# Reviewing a nanobody against a Thermoproteus NifX family protein

A phenylalanine on a beta strand marks this site on the NifX family iron-molybdenum cluster-binding protein from Thermoproteus, with loops and helices around it. The binder is a 124-residue nanobody, numbered sequentially along its chain. All structures and binding outcomes here come from computational prediction, and none is measured.

Target sequence: MELGITASADGYVFPGHFAHADKFYIYEYDGRGVRLVEVRENPLSRASDLDTEGHAHVGPRAHGVAKYSWLRENALPDVEVIIATAACQTSVDYFTSEGVRVLFTDPAPINMLEKYMGENAEELNRVLGYAD

Starting nanobody: QVQLVESGGSLVQPGGSLRLSCAASGRLFFPNYMGWFRQAPGKEREFVAAINRGTDSTNYADSAKGRFTLSRDNTKNTVYLQMNSLKPDDTAVYYCAASYSPYYPDRPSRYDYWGQGTQVTVSS

Predicted complex (target, then binder):
Amino acid sequence: MELGITASADGYVFPGHFAHADKFYIYEYDGRGVRLVEVRENPLSRASDLDTEGHAHVGPRAHGVAKYSWLRENALPDVEVIIATAACQTSVDYFTSEGVRVLFTDPAPINMLEKYMGENAEELNRVLGYAD
Amino acid sequence: QVQLVESGGSLVQPGGSLRLSCAASGRLFFPNYMGWFRQAPGKEREFVAAINRGTDSTNYADSAKGRFTLSRDNTKNTVYLQMNSLKPDDTAVYYCAASYSPYYPDRPSRYDYWGQGTQVTVSS
Repeated sequence: MELGITASADGYVFPGHFAHADKFYIYEYDGRGVRLVEVRENPLSRASDLDTEGHAHVGPRAHGVAKYSWLRENALPDVEVIIATAACQTSVDYFTSEGVRVLFTDPAPINMLEKYMGENAEELNRVLGYAD
Repeated sequence: QVQLVESGGSLVQPGGSLRLSCAASGRLFFPNYMGWFRQAPGKEREFVAAINRGTDSTNYADSAKGRFTLSRDNTKNTVYLQMNSLKPDDTAVYYCAASYSPYYPDRPSRYDYWGQGTQVTVSS
């Protein structure tokens, strides 16, 4: 099971809406522990909702569902669970409709959350409905 | 484990106001909702209000709409229930709860963490 944790550049769970995160920390969860697989740059972190580059950018200029569909396809195609501190309801509805779970957590250092997940697998399994 | 601790319950006259607080003992890593339920003697526990921790979307029971306001602090560790225009029918033990599930925030069976409760009494 692949987990995507939203992150700030300084290694905290991103304190804002997850589409604006600096990075995504990609973890593999096997029902007992987590393993960091990859740290991805968020292509939307450099995008503006306003006109840029002299008038247009690919994908990031989309609003609502199209923005989140683009993010999923280009940054999170393998992610089954997003862990974030905040999201707008439109993003939650989109990802949920695609079978991606959105979990909310308090702001914390990523290594603290990683340790918590490894130490609390029974709780995480209950949260995720993990049976494997 | 996270513990939820309620405070602010007291005796108040009809028409009065009261603010309940619910503090988590540490960081809440997984629950999506925090909510308030209440239970009067001889009655089943009933929904009062809930807030989605990530979207700040709120849900209120009909009995609470227009009188009660649910909010949280900047750290997301504490949830407040501001209760105005209190009536004798609001007398109950008020419980704070947290849920992993994004669905059915009004159902007690969906909540995984519970506080011990705080007594609110509305009497002349």

In the starting model, CDR1 runs along the target's Val102 to Pro107 and reaches its helices. CDR2 meets target Ala87, Gln89, Phe104 and Asp106, while CDR3 touches target Glu123 and Val127. Every edit is made in the binder and compared with the working design, the best so far.

## Round 1: Pro102 and Tyr113

With proline 102 to valine and tyrosine 113 to histidine, both in CDR3, predicted binding is about the same. Neither proline nor valine holds a steady contact. The histidine loses the tyrosine's hydrogen bond to target Glu123, while binder Asn77 gains one to target Asp106. The lost bond may be dispensable or compensated. The starting sequence remains the working design.

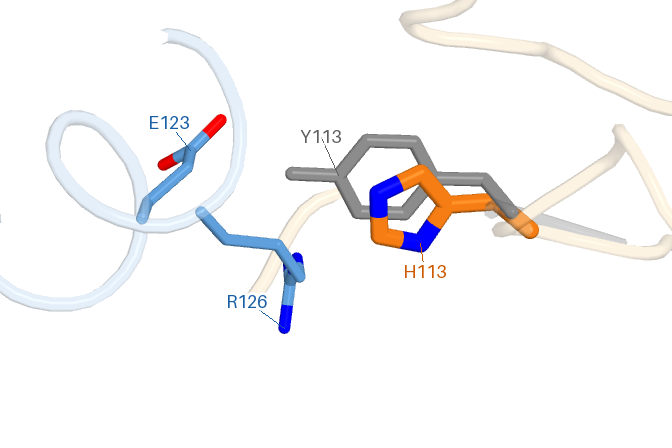
Tyrosine 113 to histidine near target Glu123 and Arg126, with the old side chain gray, the new one orange and target residues blue. Here and below, any dashes link polar atoms that lie close in one sampled model; the description keeps to bonds found in a majority of the models.

## Round 2: Arg53 and Gly54

Arginine 53 to lysine and glycine 54 to phenylalanine, in CDR2, greatly hurt predicted binding and leave no reliable pose. The arginine has a salt bridge to target Asp106 and a hydrogen bond to the target's Phe104 backbone, and the glycine pairs its backbone with target Ala87. Lysine keeps the charge, so the added ring is a plausible culprit, but the edits are not separated. Both are dropped.

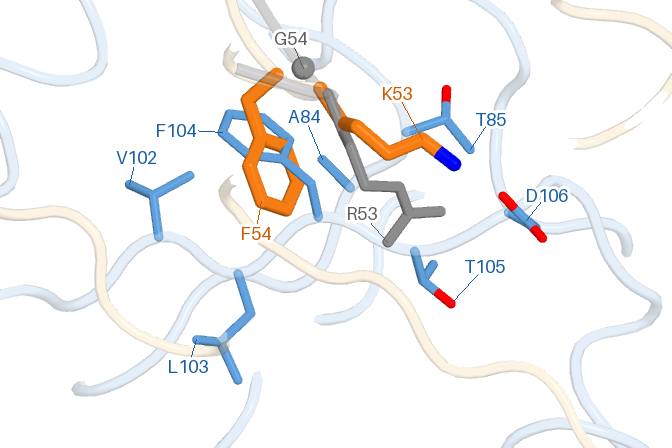
Glycine 54 to phenylalanine and arginine 53 to lysine, laid onto the earlier pose beside target Ala84, Thr85 and Val102 to Asp106.

## Round 3: Phe29 and Phe30

Here is what phenylalanine 29 to glutamine and phenylalanine 30 to lysine do: they sharply lower predicted affinity. The first ring rests on target Ala108, Met112, Leu113 and Tyr116, the second on target Tyr116, Glu123, Leu124 and Val127. The variant cannot be placed with confidence, probably because polar side chains suit this largely hydrophobic surface poorly. Both CDR1 rings stay.

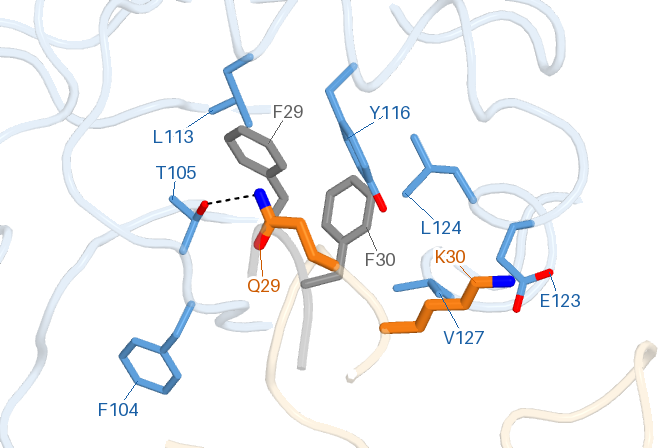
Phenylalanine 29 to glutamine and phenylalanine 30 to lysine among target Leu113, Tyr116, Leu124 and Val127.

## Round 4: Leu28 and Asp112

Leucine 28 to glycine and aspartate 112 to asparagine are predicted to weaken binding. Binder position 28 trades its backbone hydrogen bonds to target Asp106 for one to target Thr105, and binder Phe30 now touches that aspartate, suggesting that CDR1 has shifted. Binder position 112 has no steady contact before or after. Neither edit is kept.

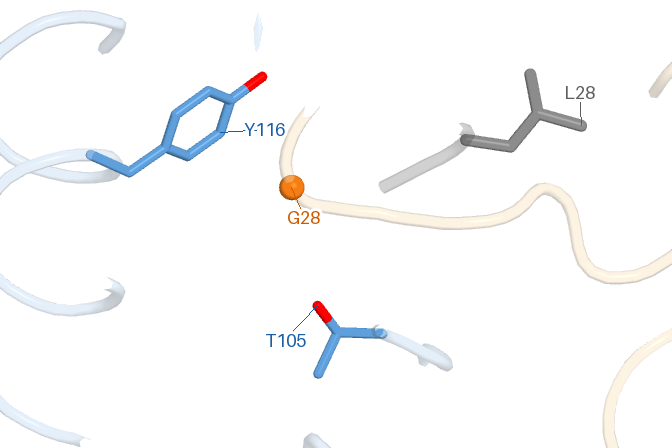
Leucine 28 to glycine near target Thr105 and Tyr116, with the old binder laid onto the new pose.

## Round 5: Gly54 and Tyr100

With glycine 54 to tyrosine and tyrosine 100 to tryptophan, modelled binding deteriorates severely. The original CDR3 tyrosine hydrogen-bonds to target Glu123 and leans on target Val127. No trustworthy pose emerges to assign blame, though a ring again replaces the glycine beside target Ala87. The pair is discarded.

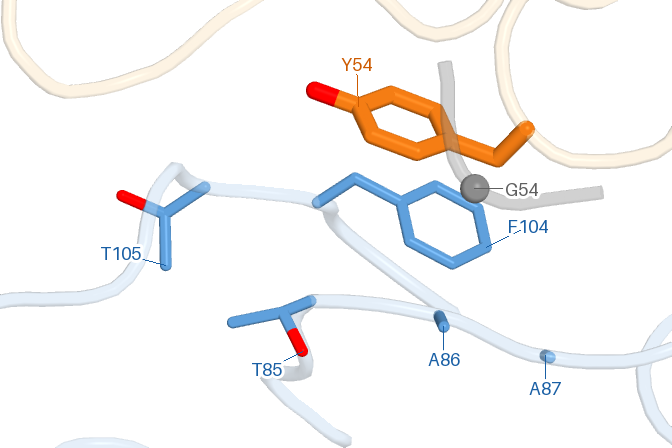
Glycine 54 to tyrosine beside target Thr85 to Ala87, Phe104 and Thr105.

## Round 6: Asn32 and Gly54

Asparagine 32 to lysine and glycine 54 to lysine badly hurt predicted binding, again without a dependable pose. The CDR1 asparagine hydrogen-bonds to the backbone of target Val102 and Phe104. Its short amide can both donate and accept hydrogen bonds, which lysine cannot do, though either edit could cause the loss. Neither carries forward.

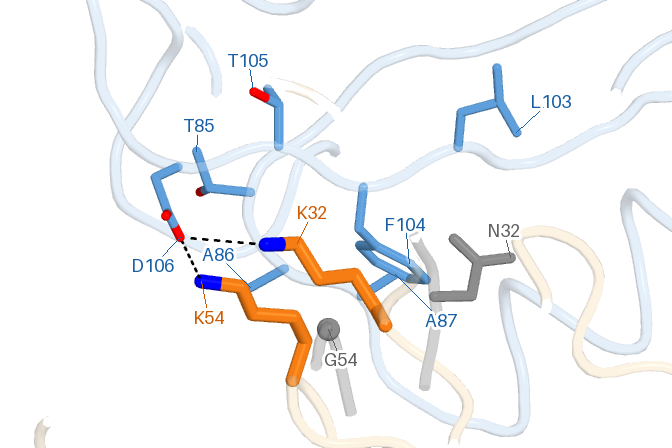
Glycine 54 to lysine and asparagine 32 to lysine near target Thr85 to Ala87 and Leu103 to Asp106.

## Round 7: Asn32

Asparagine 32 to tyrosine lowers predicted affinity. The ring lies against target Val92 and Phe104 but gives up the hydrogen bonds to the strand. Binder Arg27 gains a salt bridge to target Glu123 and binder Leu28 meets target Leu113, suggesting a displaced loop. The new contacts apparently cannot replace the old, so the asparagine stays.

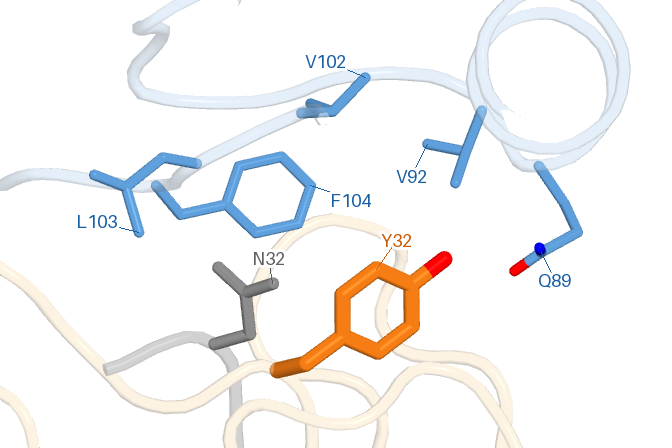
Asparagine 32 to tyrosine near target Gln89, Val92 and Val102 to Phe104.

## Round 8: Asn52

Asparagine 52 to aspartate is predicted to leave binding essentially unchanged. Both side chains only graze target Phe104, which may explain why this CDR2 position tolerates a charge. Binder Phe30 gains contact with target Leu103, and binder Thr55 loses packing against target Gln89. The edit is not adopted.

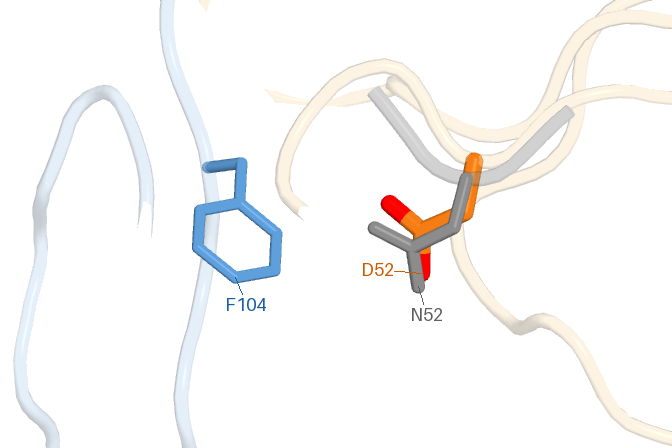
Asparagine 52 to aspartate beside target Phe104.

## Round 9: Gly54

With glycine 54 to serine alone, predicted binding falls steeply and no convincing pose remains. Even a small side chain is thus enough to do the damage. The backbone bond to target Ala87 probably requires a very close approach, or a turn that only glycine adopts easily. Glycine stays.

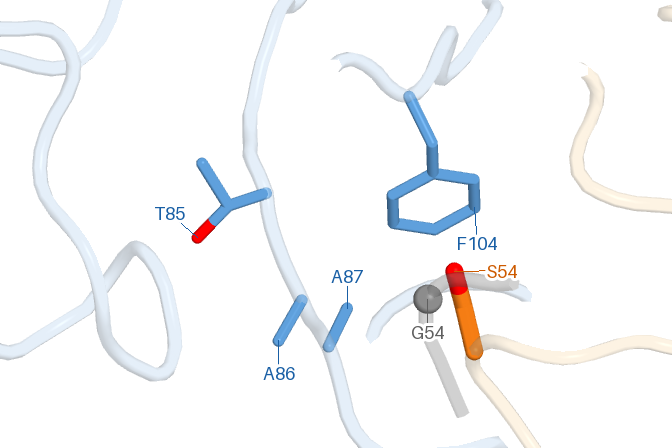
Glycine 54 to serine beside target Thr85 to Ala87 and Phe104.

## Round 10: Leu28

Leucine 28 to glutamate greatly hurts predicted binding. Like glycine, it swaps the backbone bonds to target Asp106 for one to target Thr105, and it also touches target Tyr116. Both results suggest that leucine helps keep CDR1 aligned, and charge repulsion from the target aspartate may add to this loss. The edit is dropped.

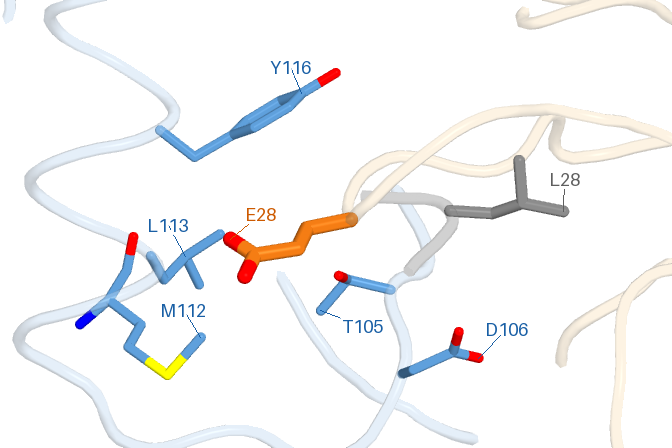
Leucine 28 to glutamate near target Thr105, Asp106, Met112, Leu113 and Tyr116.

## Round 11: Pro31

Proline 31 to isoleucine raises predicted affinity. Either residue only brushes target Phe104, but neighboring binder Phe30 gains contacts with target Ile83, Leu103 and Leu113. Removing proline's backbone constraint plausibly lets that ring settle deeper among hydrophobic residues. This variant becomes the working design.

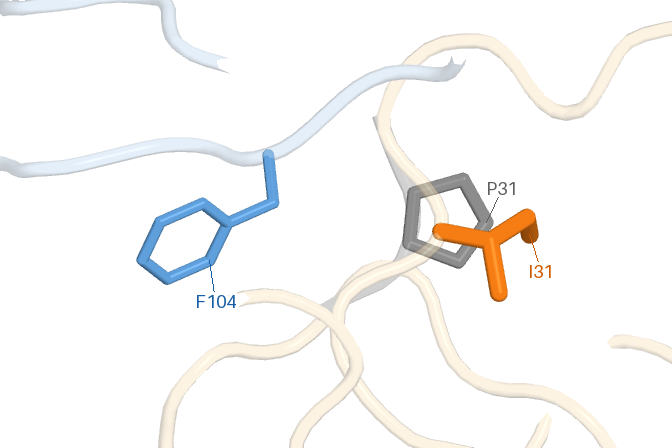
Proline 31 to isoleucine beside target Phe104.

## Round 12: Thr55

Threonine 55 to histidine is predicted to weaken binding. The histidine still rests against target Gln89 and Phe104 but loses threonine's hydrogen bond to the glutamine. Binder Arg27 also loses its hold on target Pro107 and Ala108, and binder Leu28 its backbone pairing with target Asp106. The bulkier ring may nudge the whole nanobody, so threonine stays.

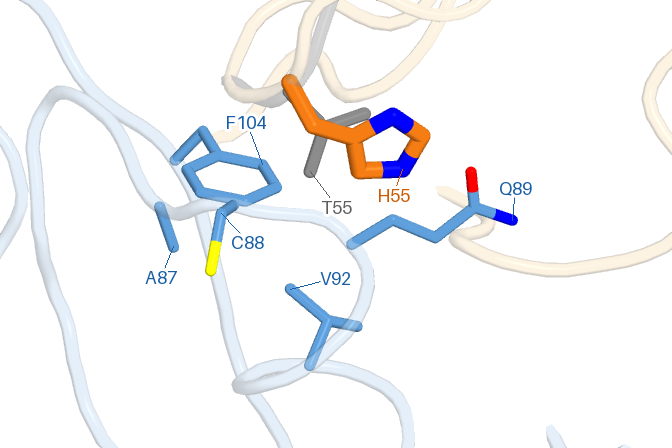
Threonine 55 to histidine near target Ala87 to Gln89, Val92 and Phe104.

## Round 13: Leu28 and Asp112

With leucine 28 to histidine and aspartate 112 to glutamate, modelled binding deteriorates sharply. The histidine hydrogen-bonds to target Asp106 but loses the backbone pairing, and binder Arg27 leaves target Pro107, Ala108 and Met112. In this working design, binder Asp112 has a salt bridge to target Arg126 and a hydrogen bond to target Tyr130; glutamate keeps neither. Either edit could contribute, and both are dropped.

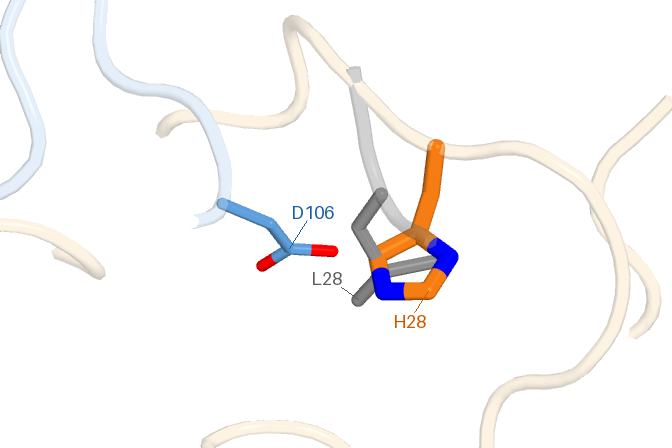
Leucine 28 to histidine beside target Asp106.

## Round 14: Phe30 and Asn32

Phenylalanine 30 to isoleucine and asparagine 32 to tryptophan severely hurt predicted binding. The isoleucine still touches target Leu103 and Val127 but no longer reaches target Ile83, Leu113, Tyr116, Met117 or Leu124. The tryptophan covers target Val92 and Val102 to Phe104 without asparagine's hydrogen bond to the strand. An underfilled pocket and a lost polar contact may both matter. Neither edit is kept.

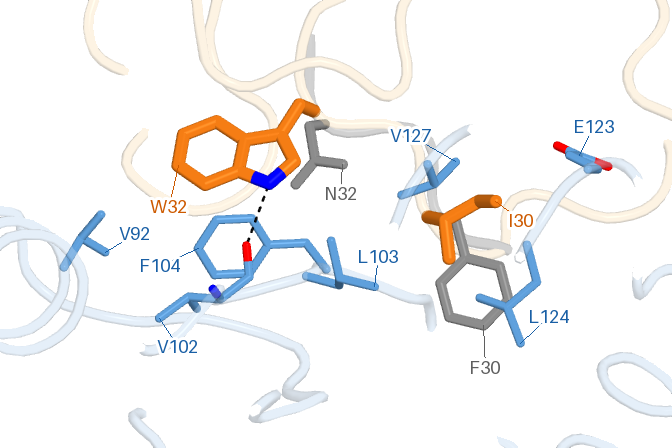
Phenylalanine 30 to isoleucine and asparagine 32 to tryptophan near target Val92, Val102 to Phe104, Leu124 and Val127.

## Round 15: Tyr100 and Tyr103

Tyrosine 100 to arginine and tyrosine 103 to aspartate raise predicted affinity. The arginine replaces a hydrogen bond to target Glu123 with a salt bridge and keeps contact with target Val127. The aspartate gives up tyrosine's packing against target Tyr130 to Asp132, while binder Asn32 regains its bond to the target's Val102 backbone. Charge pairing is a reasonable explanation, but neither edit is isolated. Both join Ile31 in the working design.

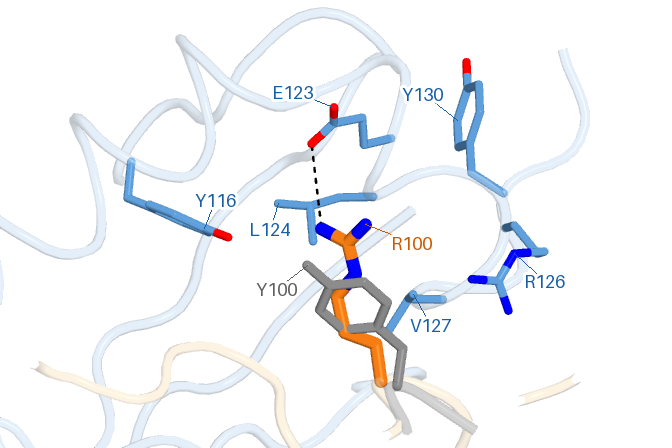
Tyrosine 100 to arginine near target Glu123, Arg126, Val127 and Tyr130.

## Round 16: Asp112

Aspartate 112 to tyrosine is predicted to leave binding about level. The salt bridge to target Arg126 gives way to a hydrogen bond and packing with the same residue, and binder Tyr113 bonds to target Glu123. These may be comparable ways of engaging the helix. The working design keeps its aspartate.

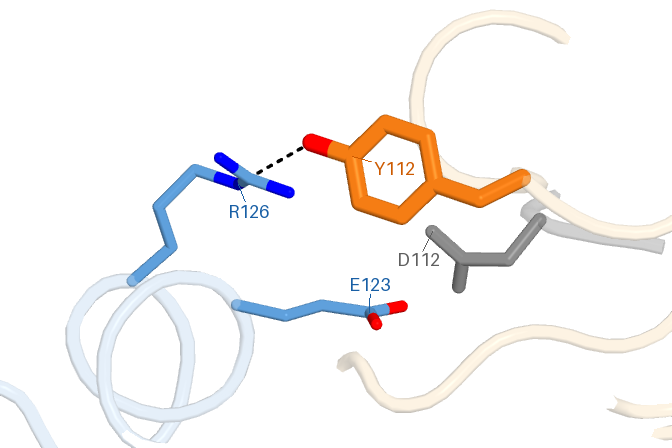
Aspartate 112 to tyrosine near target Glu123 and Arg126.

## Round 17: Gly54 and Arg100

With glycine 54 to methionine and arginine 100 to isoleucine, predicted binding drops heavily. Methionine touches target Ala86, Ala87 and Val102 to Phe104 but loses the backbone bond to Ala87. Isoleucine keeps target Val127 but cannot form the salt bridge to target Glu123. Binder Leu28, Ile31 and Asn32 each lose a bond to the target's backbone, as if CDR1 were pried away. Both edits are discarded.

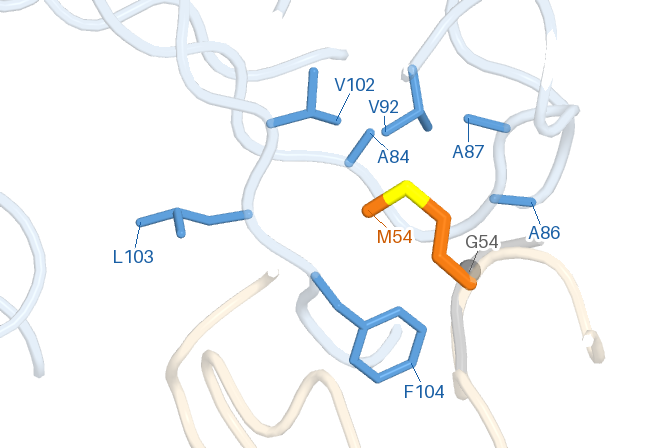
Glycine 54 to methionine among target Ala86, Ala87, Val92 and Val102 to Phe104.

## Round 18: Thr55 and Arg100

Threonine 55 to glutamine and arginine 100 to tryptophan greatly hurt predicted binding. Glutamine preserves the hydrogen bond to target Gln89. Tryptophan spreads over target Tyr116, Glu123, Leu124 and Val127 without a salt bridge. Binder Phe30 loses target Leu124, and binder Ile31 its backbone bond to target Phe104. The tryptophan may crowd CDR1, though the glutamine could share the blame. Neither is kept.

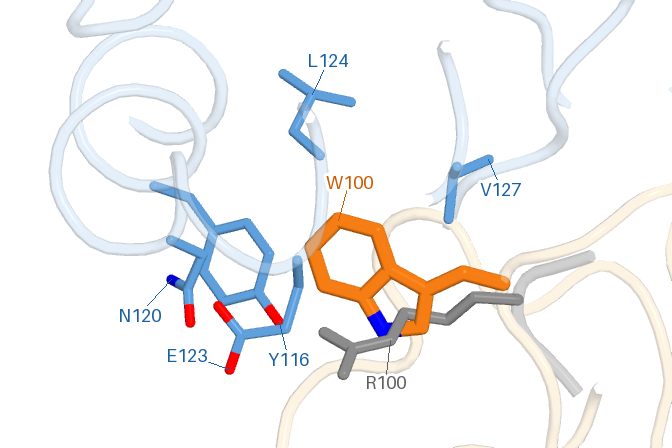
Arginine 100 to tryptophan near target Tyr116, Asn120, Glu123, Leu124 and Val127.

## What this target wants

The best design comes from round 15 and carries proline 31 to isoleucine, tyrosine 100 to arginine and tyrosine 103 to aspartate. It is predicted to bind far better than the start, with a confidently modelled interface.

Final nanobody: QVQLVESGGSLVQPGGSLRLSCAASGRLFFINYMGWFRQAPGKEREFVAAINRGTDSTNYADSAKGRFTLSRDNTKNTVYLQMNSLKPDDTAVYYCAASRSPDYPDRPSRYDYWGQGTQVTVSS

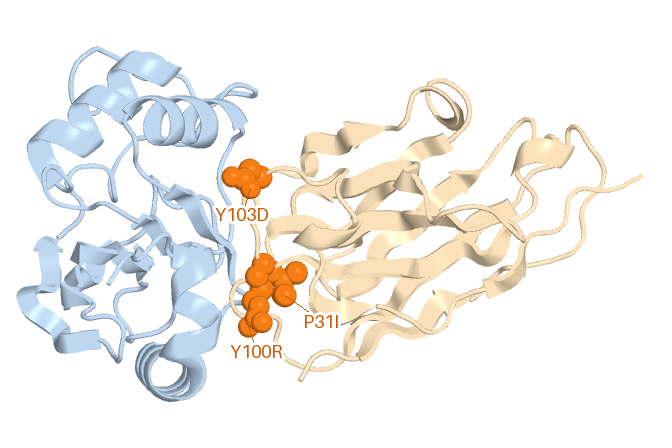
The final complex, with the target pale blue, the binder pale orange and side chains that differ from the start as orange spheres.

The predictions favor a CDR1 held closely along the target's strand. Binder Leu28 pairs its backbone with target Asp106, binder Phe30 and Ile31 pair with target Phe104, and the small amide of binder Asn32 bonds to the backbone of target Val102 and Phe104. Isoleucine is preferred to proline at 31. Binder Arg27 and Phe29 cover target Ala108 and Met112, while the large hydrophobic ring of binder Phe30 sits among target Ile83, Leu103, Leu113, Tyr116, Met117 and Leu124.

In CDR2, the models favor glycine at 54 against target Ala87 and a small hydrogen-bonding threonine at 55 against target Gln89, with binder Arg53 paired to target Asp106. In CDR3, they favor arginine at 100 facing target Glu123, though its benefit is seen only alongside binder Asp103. Binder positions 52 and 112 allow some variation.

The predictions argue against any side chain at binder position 54, replacing Leu28, bulk at 32 or 55, and polar or smaller substitutes for the CDR1 phenylalanines. Extra packing repeatedly fails to help when the backbone hydrogen bonds to the target are lost.